Researcher: The target is a HEPN AbiU2-like domain-containing protein from Vibrio, possibly just one domain of it. Its sequence is: MEHSNEEIKGRLCLWYFAVEQCCKLLDLYAREPVVAPGSYNEGEIKLVRDSSIELAIIYFCQIVNNGNSDSECVASNSREFRQQYWRPWVNFAIDDSEVSYFDETVELIKRARDQMLGHADGRAFEVEHVGPMTVAKQYRQSWKDIDIEFWTNATKSLRSSFGDYVRTIS

The starting design is a 90-residue minibinder: MSRRDREIEEVALEQVRSAKRGARARQAQIDAELARELRRIEASGLSEEEKARLSEEVRLVAIMQKVNVPIAFSAVRSAIEARAEELKRQ

Modelled complex:
């Protein structure tokens, strides 16, 4: 399916936005929090950090998963469109020796997203009895196997490769 | 893998890196051409509305030219890799 230049530009802008958000969120996840004493407890700090990585996963999957466009001015995020525009961008931005590892990392990110959003079978939880209460305890973080440092660096390379594009549209 | 095969692959890798440097230089050329076109539009006697419309058009052309750079590089990389495989079979 052929797309107009405007439809292509629209999708590329959305990809850039997602990459930029991923960069910001991954930096936030990696950074030690600077908080006033007594303002947040350890569980609240962990919740904020976990939310940052979860949002990064969601934004990244907006690029690598199929997606229909709600706008006639934006190309749909189809497999064919990604093969034509995203694959060459990845191959251009990521060092040739690392492309396979990048693709493996993307598959782990997709799996993490699925686990975050599709908890129908209950295997992501254990229950624990604390006195008269029963609480669900998340047994494993869905992103535990993701090489966060590599993903962060790769995302920065993708952003840098698109940096000239943003300057052109601004 | 033989010594000859490793030498062929090392040459191919350097050819790919050289092509990538050329592709980045092409993106810089596109930016320089865009800057010149925008200066000509700004210096013209056209209305501000016409200047804005023409500027948007030349920016869109430049964006599409820059998008095509990774696509063209991917074709060059594939050709380099195919040649390396052919040489290893000789």
């Amino acid at each position: 399916m052929e797309h107009s230049n405007e439809e292509i530009k629209g999708r590329l802008c959305l990809w850039y936005f997602a990459v930029e958000q991923c960069c910001k969120l991954l930096d936030l996840y990696a950074r030690e929090p600077v908080v006033a004493p007594g303002s947040y407890n350890e569980g609240e700090i962990k919740l904020v950090r976990d939310s940052s990585i979860e949002l990064a996963i969601i934004y990244f999957c907006q690029i690598v998963n199929n997606g229909n466009s709600d706008s006639e001015c934006v190309a749909s995020n189809s497999r064919e469109f990604r093969q034509q525009y995203w694959r060459p961008w990845v191959n251009f931005a990521i060092d040739d020796s690392e492309v396979s590892y990048f693709d493996e990392t993307v598959e782990l990110i997709k799996r993490a997203r699925d686990q975050m959003l599709g908890h129908a079978d209950g295997r992501a939880f254990e229950v624990e009895h604390v006195g008269p209460m029963t609480v669900a305890k998340q047994y494993r973080q869905s992103w535990k196997d993701i090489d966060i440092e590599f993903w962060t660096n790769a995302t920065k390379s993708l952003r840098s490769s698109f940096g000239d594009y943003v300057r052109t549209i601004s | 893998m033989s010594r000859r095969d490793r030498e062929i692959e090392e040459v191919a890798l350097e050819q790919v890196r050289s092509a990538k440097r050329g592709a980045r230089a092409r993106q810089a050329q596109i930016d320089a051409e865009l800057a010149r076109e925008l200066r000509r539009i700004e210096a013209s006697g056209l209305s501000e509305e016409e200047k804005a419309r023409l500027s948007e058009e030349v920016r869109l052309v430049a964006i599409m030219q820059k998008v095509n750079v990774p696509i063209a590089f991917s074709a060059v990389r594939s050709a380099i890799e195919a040649r390396a495989e052919e040489l290893k079979r000789q």

Where does it sit?

Modeller: On a mostly helical site comprising the target's N-terminal region around N5 and K9, a largely aromatic patch of Y85, P88, W89 and F92, an acidic loop with D95 and D96, and the stretch from D164 to S170. Every structure and binding effect here is predicted; none is measured.

Researcher: Is the I71L design a stronger binder than the start?

Modeller: No, it is predicted to be far weaker. Binder I71, on helix 2, rests against target Y85 and P88. Leucine is equally large but branches differently, and this design has no reliable pose, so contacts cannot explain the loss. The start remains the current lead.

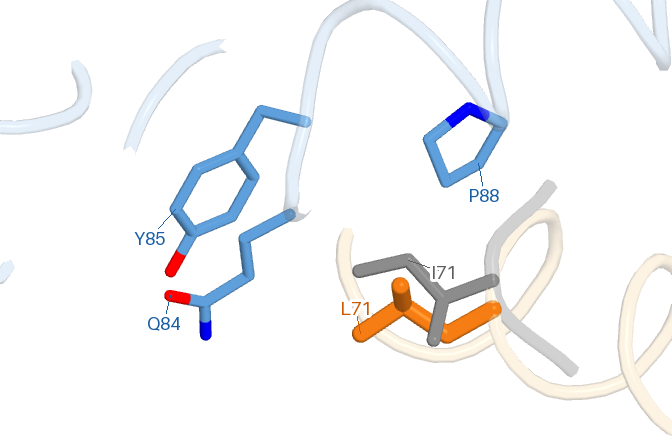
I71L overlaid on the earlier pose, with the old side chain gray, the new one orange and target Q84, Y85 and P88 blue. Each close-up shows one of several predicted models, with close polar atoms joined by dashes; a bond that most other predictions lack is treated as absent in the text.

Researcher: What does I63M do to the strength of the complex?

Modeller: It strengthens it greatly in the prediction. On helix 2, the isoleucine touches target K9, Y165, T168 and I169. Methionine keeps K9 and I169, while binder R59 also reaches I169. A flexible, unbranched chain may fit more comfortably between these target helices. This design becomes the current lead.

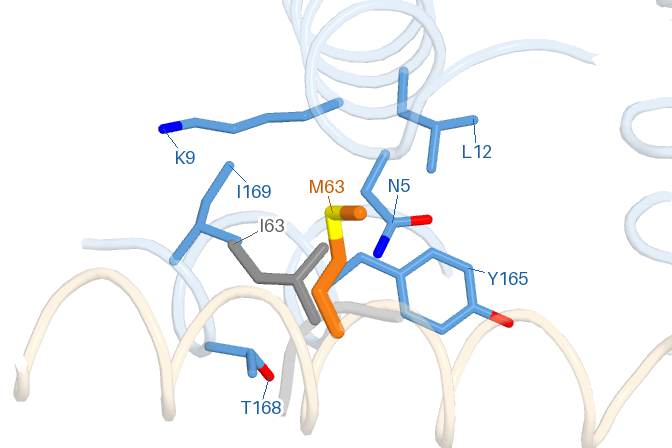
I63M among target N5, K9, L12, Y165, T168 and I169.

Researcher: What is the expected effect of P70I on binding?

Modeller: It is expected to diminish binding sharply. Binder P70, in helix 2, lies against target P88 and F92. Isoleucine is also nonpolar, yet this design cannot be placed with confidence, leaving the cause unclear. The current lead keeps its proline.

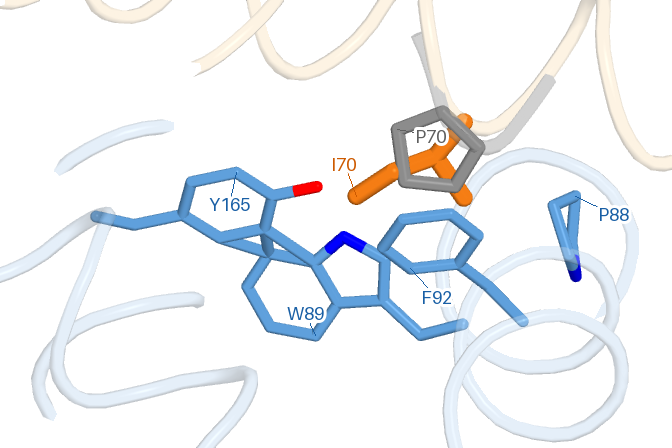
P70I overlaid on the earlier pose, beside target P88, W89, F92 and Y165.

Researcher: Do K20L, L60Y and K66R together improve binding, or are they a liability?

Modeller: They are a large predicted liability. In the current lead, K20 on helix 1 hydrogen-bonds to the backbone of target F92. On helix 2, L60 touches target N5 and K9, and K66 hydrogen-bonds to D164, Y165 and T168. Leucine cannot make lysine's side-chain bond, but the design has no trustworthy pose and no substitution is isolated. None is kept.

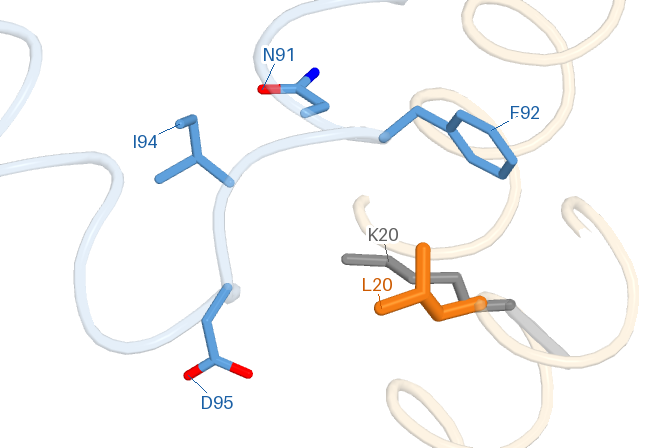
K20L overlaid on the earlier pose, near target N91, F92, I94 and D95.

Researcher: Does E81R make a stronger binder than the current lead?

Modeller: Yes, stronger as modelled. Binder E81, on helix 2, puts a negative charge near target D96, whereas arginine forms a salt bridge with it. Turning repulsion into attraction probably explains the gain. Elsewhere, binder R59 gains a hydrogen bond to the backbone of target S170, and binder K66 loses one to that of D164. E81R joins I63M in the current lead.

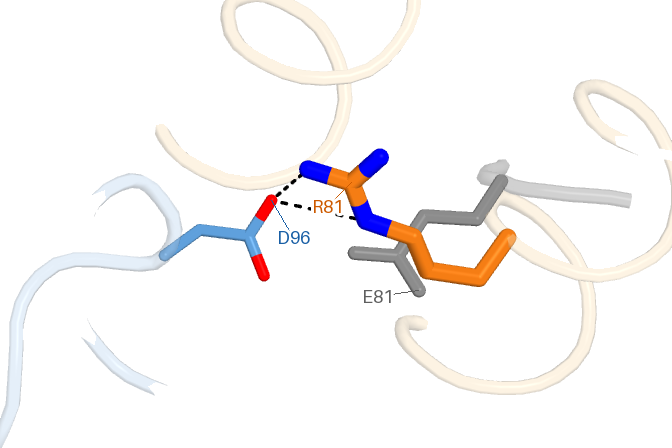
E81R beside target D96.

Researcher: What does L13S do to the strength of the complex?

Modeller: Nothing notable is predicted. Binder L13, on helix 1, leans on target D96 and S97, while the smaller serine only grazes D96. Binder R17 also loses its salt bridge with target D95, suggesting that these contacts contribute little. Leucine stays.

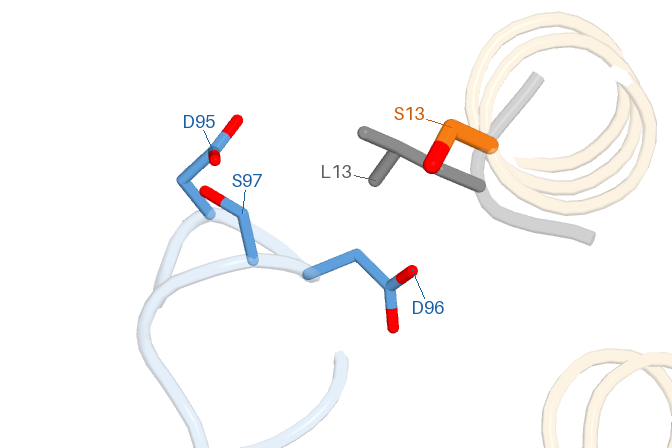
L13S next to target D95, D96 and S97.

Researcher: In brief, how is K66F expected to affect binding?

Modeller: It is expected to have little effect. The binder's lysine forms a salt bridge with target D164 and hydrogen bonds with Y165 and T168. Phenylalanine gives these up and meets target W89 instead. Aromatic packing may offset the loss, or the polar contacts may matter little. The current lead is unchanged.

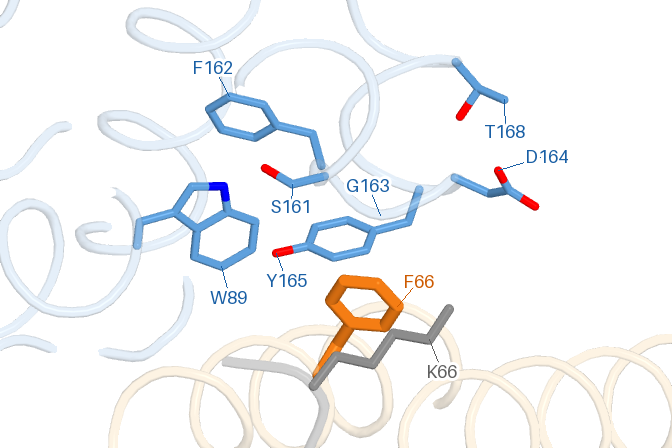
K66F with target W89, S161, F162, G163, D164, Y165 and T168.

Researcher: Does F73N improve binding, or is it a liability?

Modeller: Neither; it is computed to be neutral. Binder F73, on helix 2, covers target N91 and F92. Asparagine retains only F92, while binder K20 gains a hydrogen bond to the backbone of N91. The ring seems dispensable, but the substitution is not adopted.

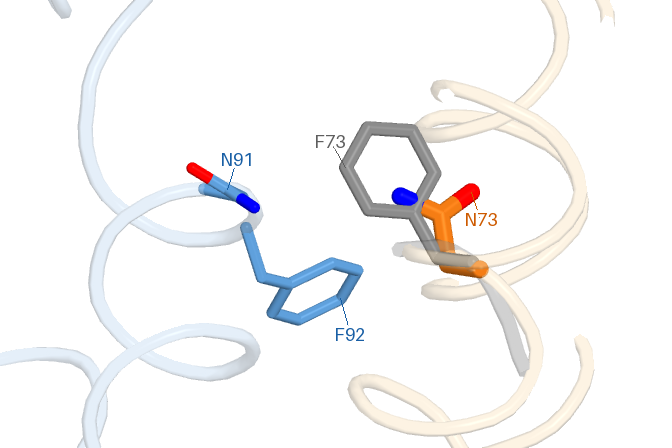
F73N beside target N91 and F92.

Researcher: Is the L13I design a stronger binder than the current lead?

Modeller: No, it is predicted to be equivalent. Isoleucine keeps leucine's contact with target S97 but loses D96. As with serine, the position appears tolerant, perhaps because this polar loop offers a hydrophobic side chain little. L13 is retained.

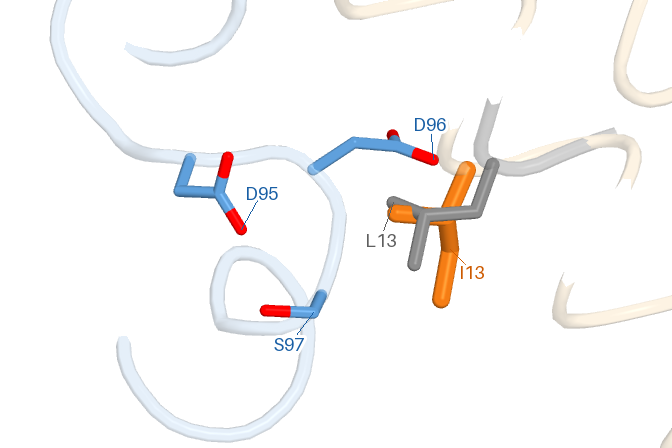
L13I next to target D95, D96 and S97.

Researcher: What does K66R alone do to the complex?

Modeller: Nothing notable to its predicted strength, so lysine stays. Arginine still lies along target D164, Y165 and T168, without lysine's salt bridge or hydrogen bonds, which again look optional. That casts suspicion on K20L or L60Y in the earlier combination, although the current lead has changed since.

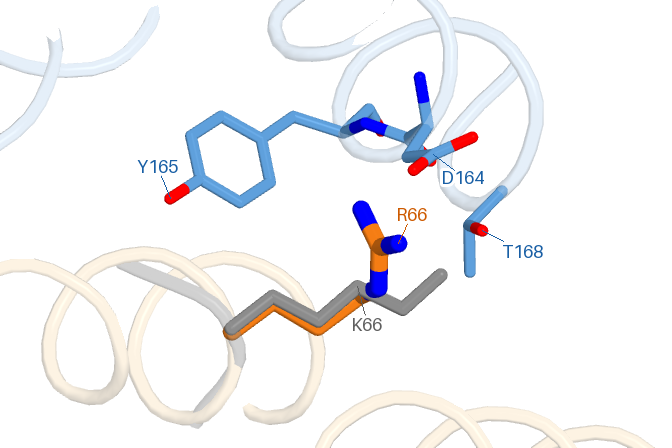
K66R alongside target D164, Y165 and T168.

Researcher: What effect should I expect from R17Y, R59P and R77A together?

Modeller: Binding is expected to fall steeply, and no dependable pose emerges. In the current lead, R17 on helix 1 pairs with target D95, and R77 on helix 2 with D96. Binder R59 hydrogen-bonds to the backbone of target T168 and S170. Losing positive charges beside an acidic loop could hurt, as could putting proline into helix 2, but these effects cannot be separated. All three arginines stay.

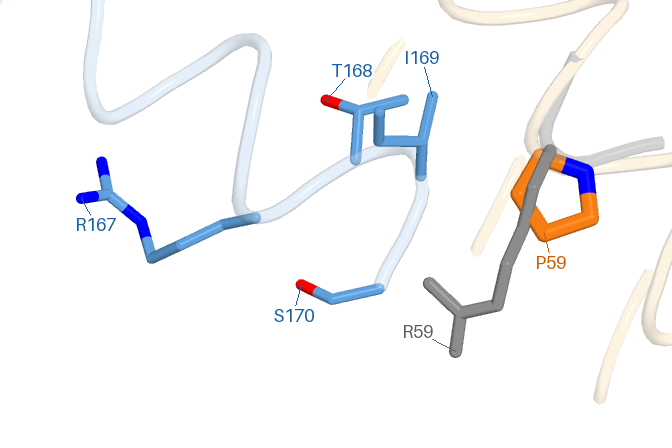
R59P overlaid on the earlier pose, near target R167, T168, I169 and S170.

Researcher: Is combining R24I, A62F and P70I an improvement or a liability?

Modeller: It improves predicted binding, and all three enter the current lead. On helix 1, I24 settles against target F92, which arginine only skims, while binder A23 and Q27 lose touch with that ring. On helix 2, F62 hardly reaches target T168, just like alanine. Binder I70 keeps proline's contacts with target P88 and F92 but drops W89.

Nonpolar packing around F92 may help, though no single substitution earns the credit. Since P70I alone fares badly in an earlier design, its effect seems to depend on the surrounding sequence.

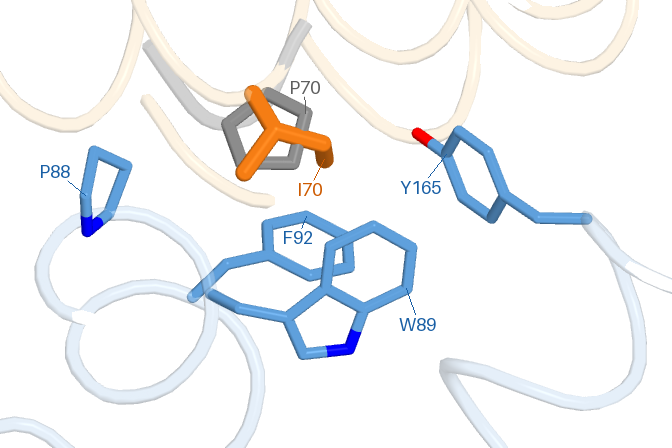
P70I with target P88, W89, F92 and Y165.

Researcher: Is a design with I24H, L60N and I70F a stronger binder?

Modeller: No, it is modelled as weaker. Binder H24 still touches target F92. N60 hydrogen-bonds to target K9 but loses leucine's packing with N5 and E6. The bulkier F70 adds target W89, S161 and F162, while binder R59 loses much of its hold on T168 through S170. Those losses may outweigh the added packing, but the responsible substitution is uncertain. The current lead stands.

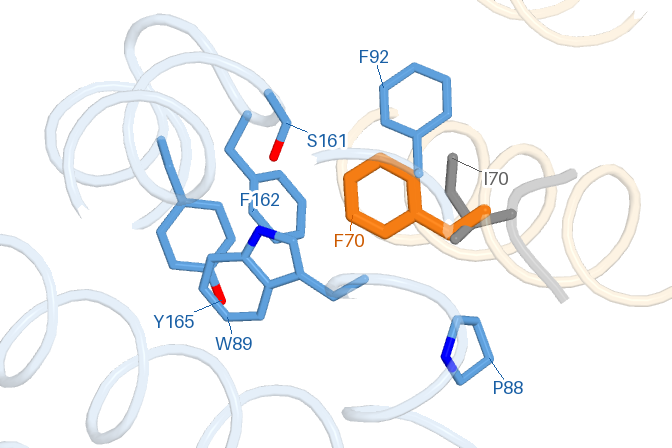
I70F among target P88, W89, F92, S161, F162 and Y165.

Researcher: What does I71L do to the strength of the complex in this background?

Modeller: Nothing notable, by prediction. Leucine meets target Y85 and P88 just as isoleucine does. These contacts don't explain why the same substitution is so costly in the starting design. I71 stays.

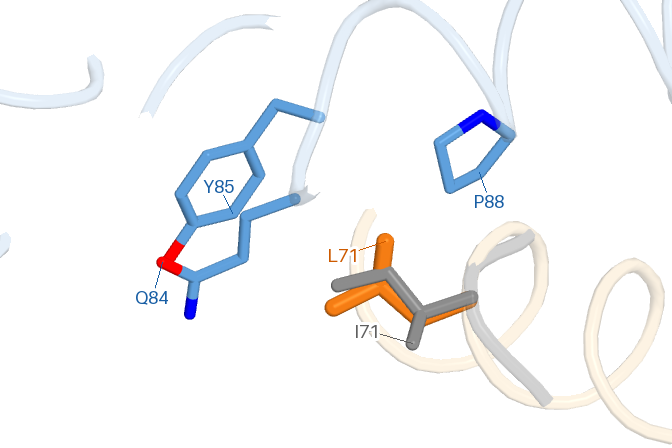
I71L beside target Q84, Y85 and P88.

Researcher: What is the expected effect of R17N?

Modeller: Essentially none is expected. Short, uncharged asparagine scarcely reaches target D95, so arginine's salt bridge disappears, and binder L13 loses contact with target S97. As with L13S, the bridge seems expendable. The current lead keeps R17.

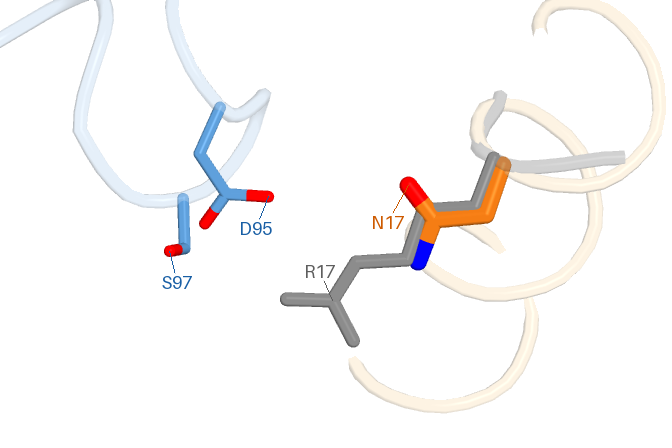
R17N near target D95 and S97.

Researcher: Do K20R, Q27L and M64F help binding or hinder it?

Modeller: Neither; together they are predicted to be neutral. Binder R20 preserves lysine's hydrogen bond to the backbone of target F92. On helix 1, L27 trades glutamine's faint contact with target Y165 for packing against F92. On helix 2, F64 touches target N5 and I8 as methionine does. Largely conserved contacts may explain the tie, and none of the three is kept.

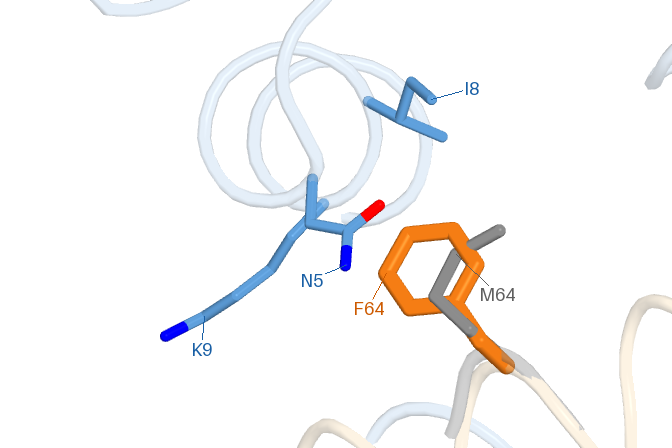
M64F with target N5, I8 and K9.

Researcher: Which design is best overall?

Modeller: The one carrying R24I, A62F, I63M, P70I and E81R. It is predicted to bind far better than the start, with a confidently modelled interface: MSRRDREIEEVALEQVRSAKRGAIARQAQIDAELARELRRIEASGLSEEEKARLSEEVRLVFMMQKVNVIIAFSAVRSAIRARAEELKRQ

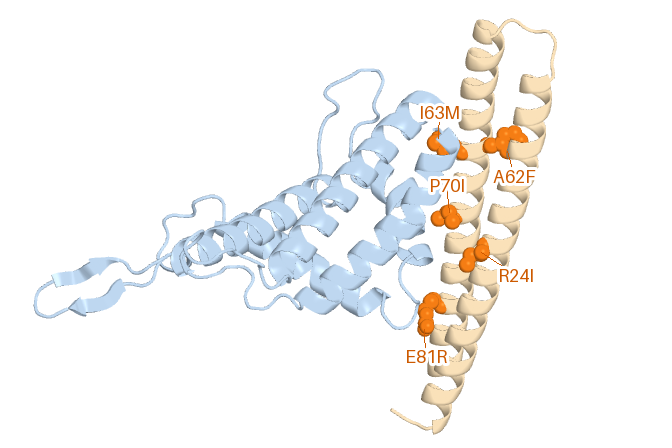
The whole final complex, with the target pale blue, the binder pale orange and side chains that differ from the start as orange spheres.

Researcher: So what does this target want from a binder?

Modeller: The predictions favor a nonpolar face on helix 2, flanked by positive charges. The clearest evidence supports methionine at binder position 63, against target K9 and I169, and arginine at 81, joining binder R77 opposite target D96. Binder I24 and I70 around target F92 are favored as a set with F62.

Binder L60, M64, V67 and I71 complete the nonpolar face, while K20 and R59 donate hydrogen bonds to the target's backbone. These look worth preserving, although most are not tested singly. Binder positions 13, 17, 66 and 73 each tolerate change.

The predictions argue against an acidic residue facing target D96, and against combinations that strip those backbone bonds or replace L60. Extra bulk is no guarantee of a gain, and substitutions at binder positions 70 and 71 need judging in the sequence that will carry them.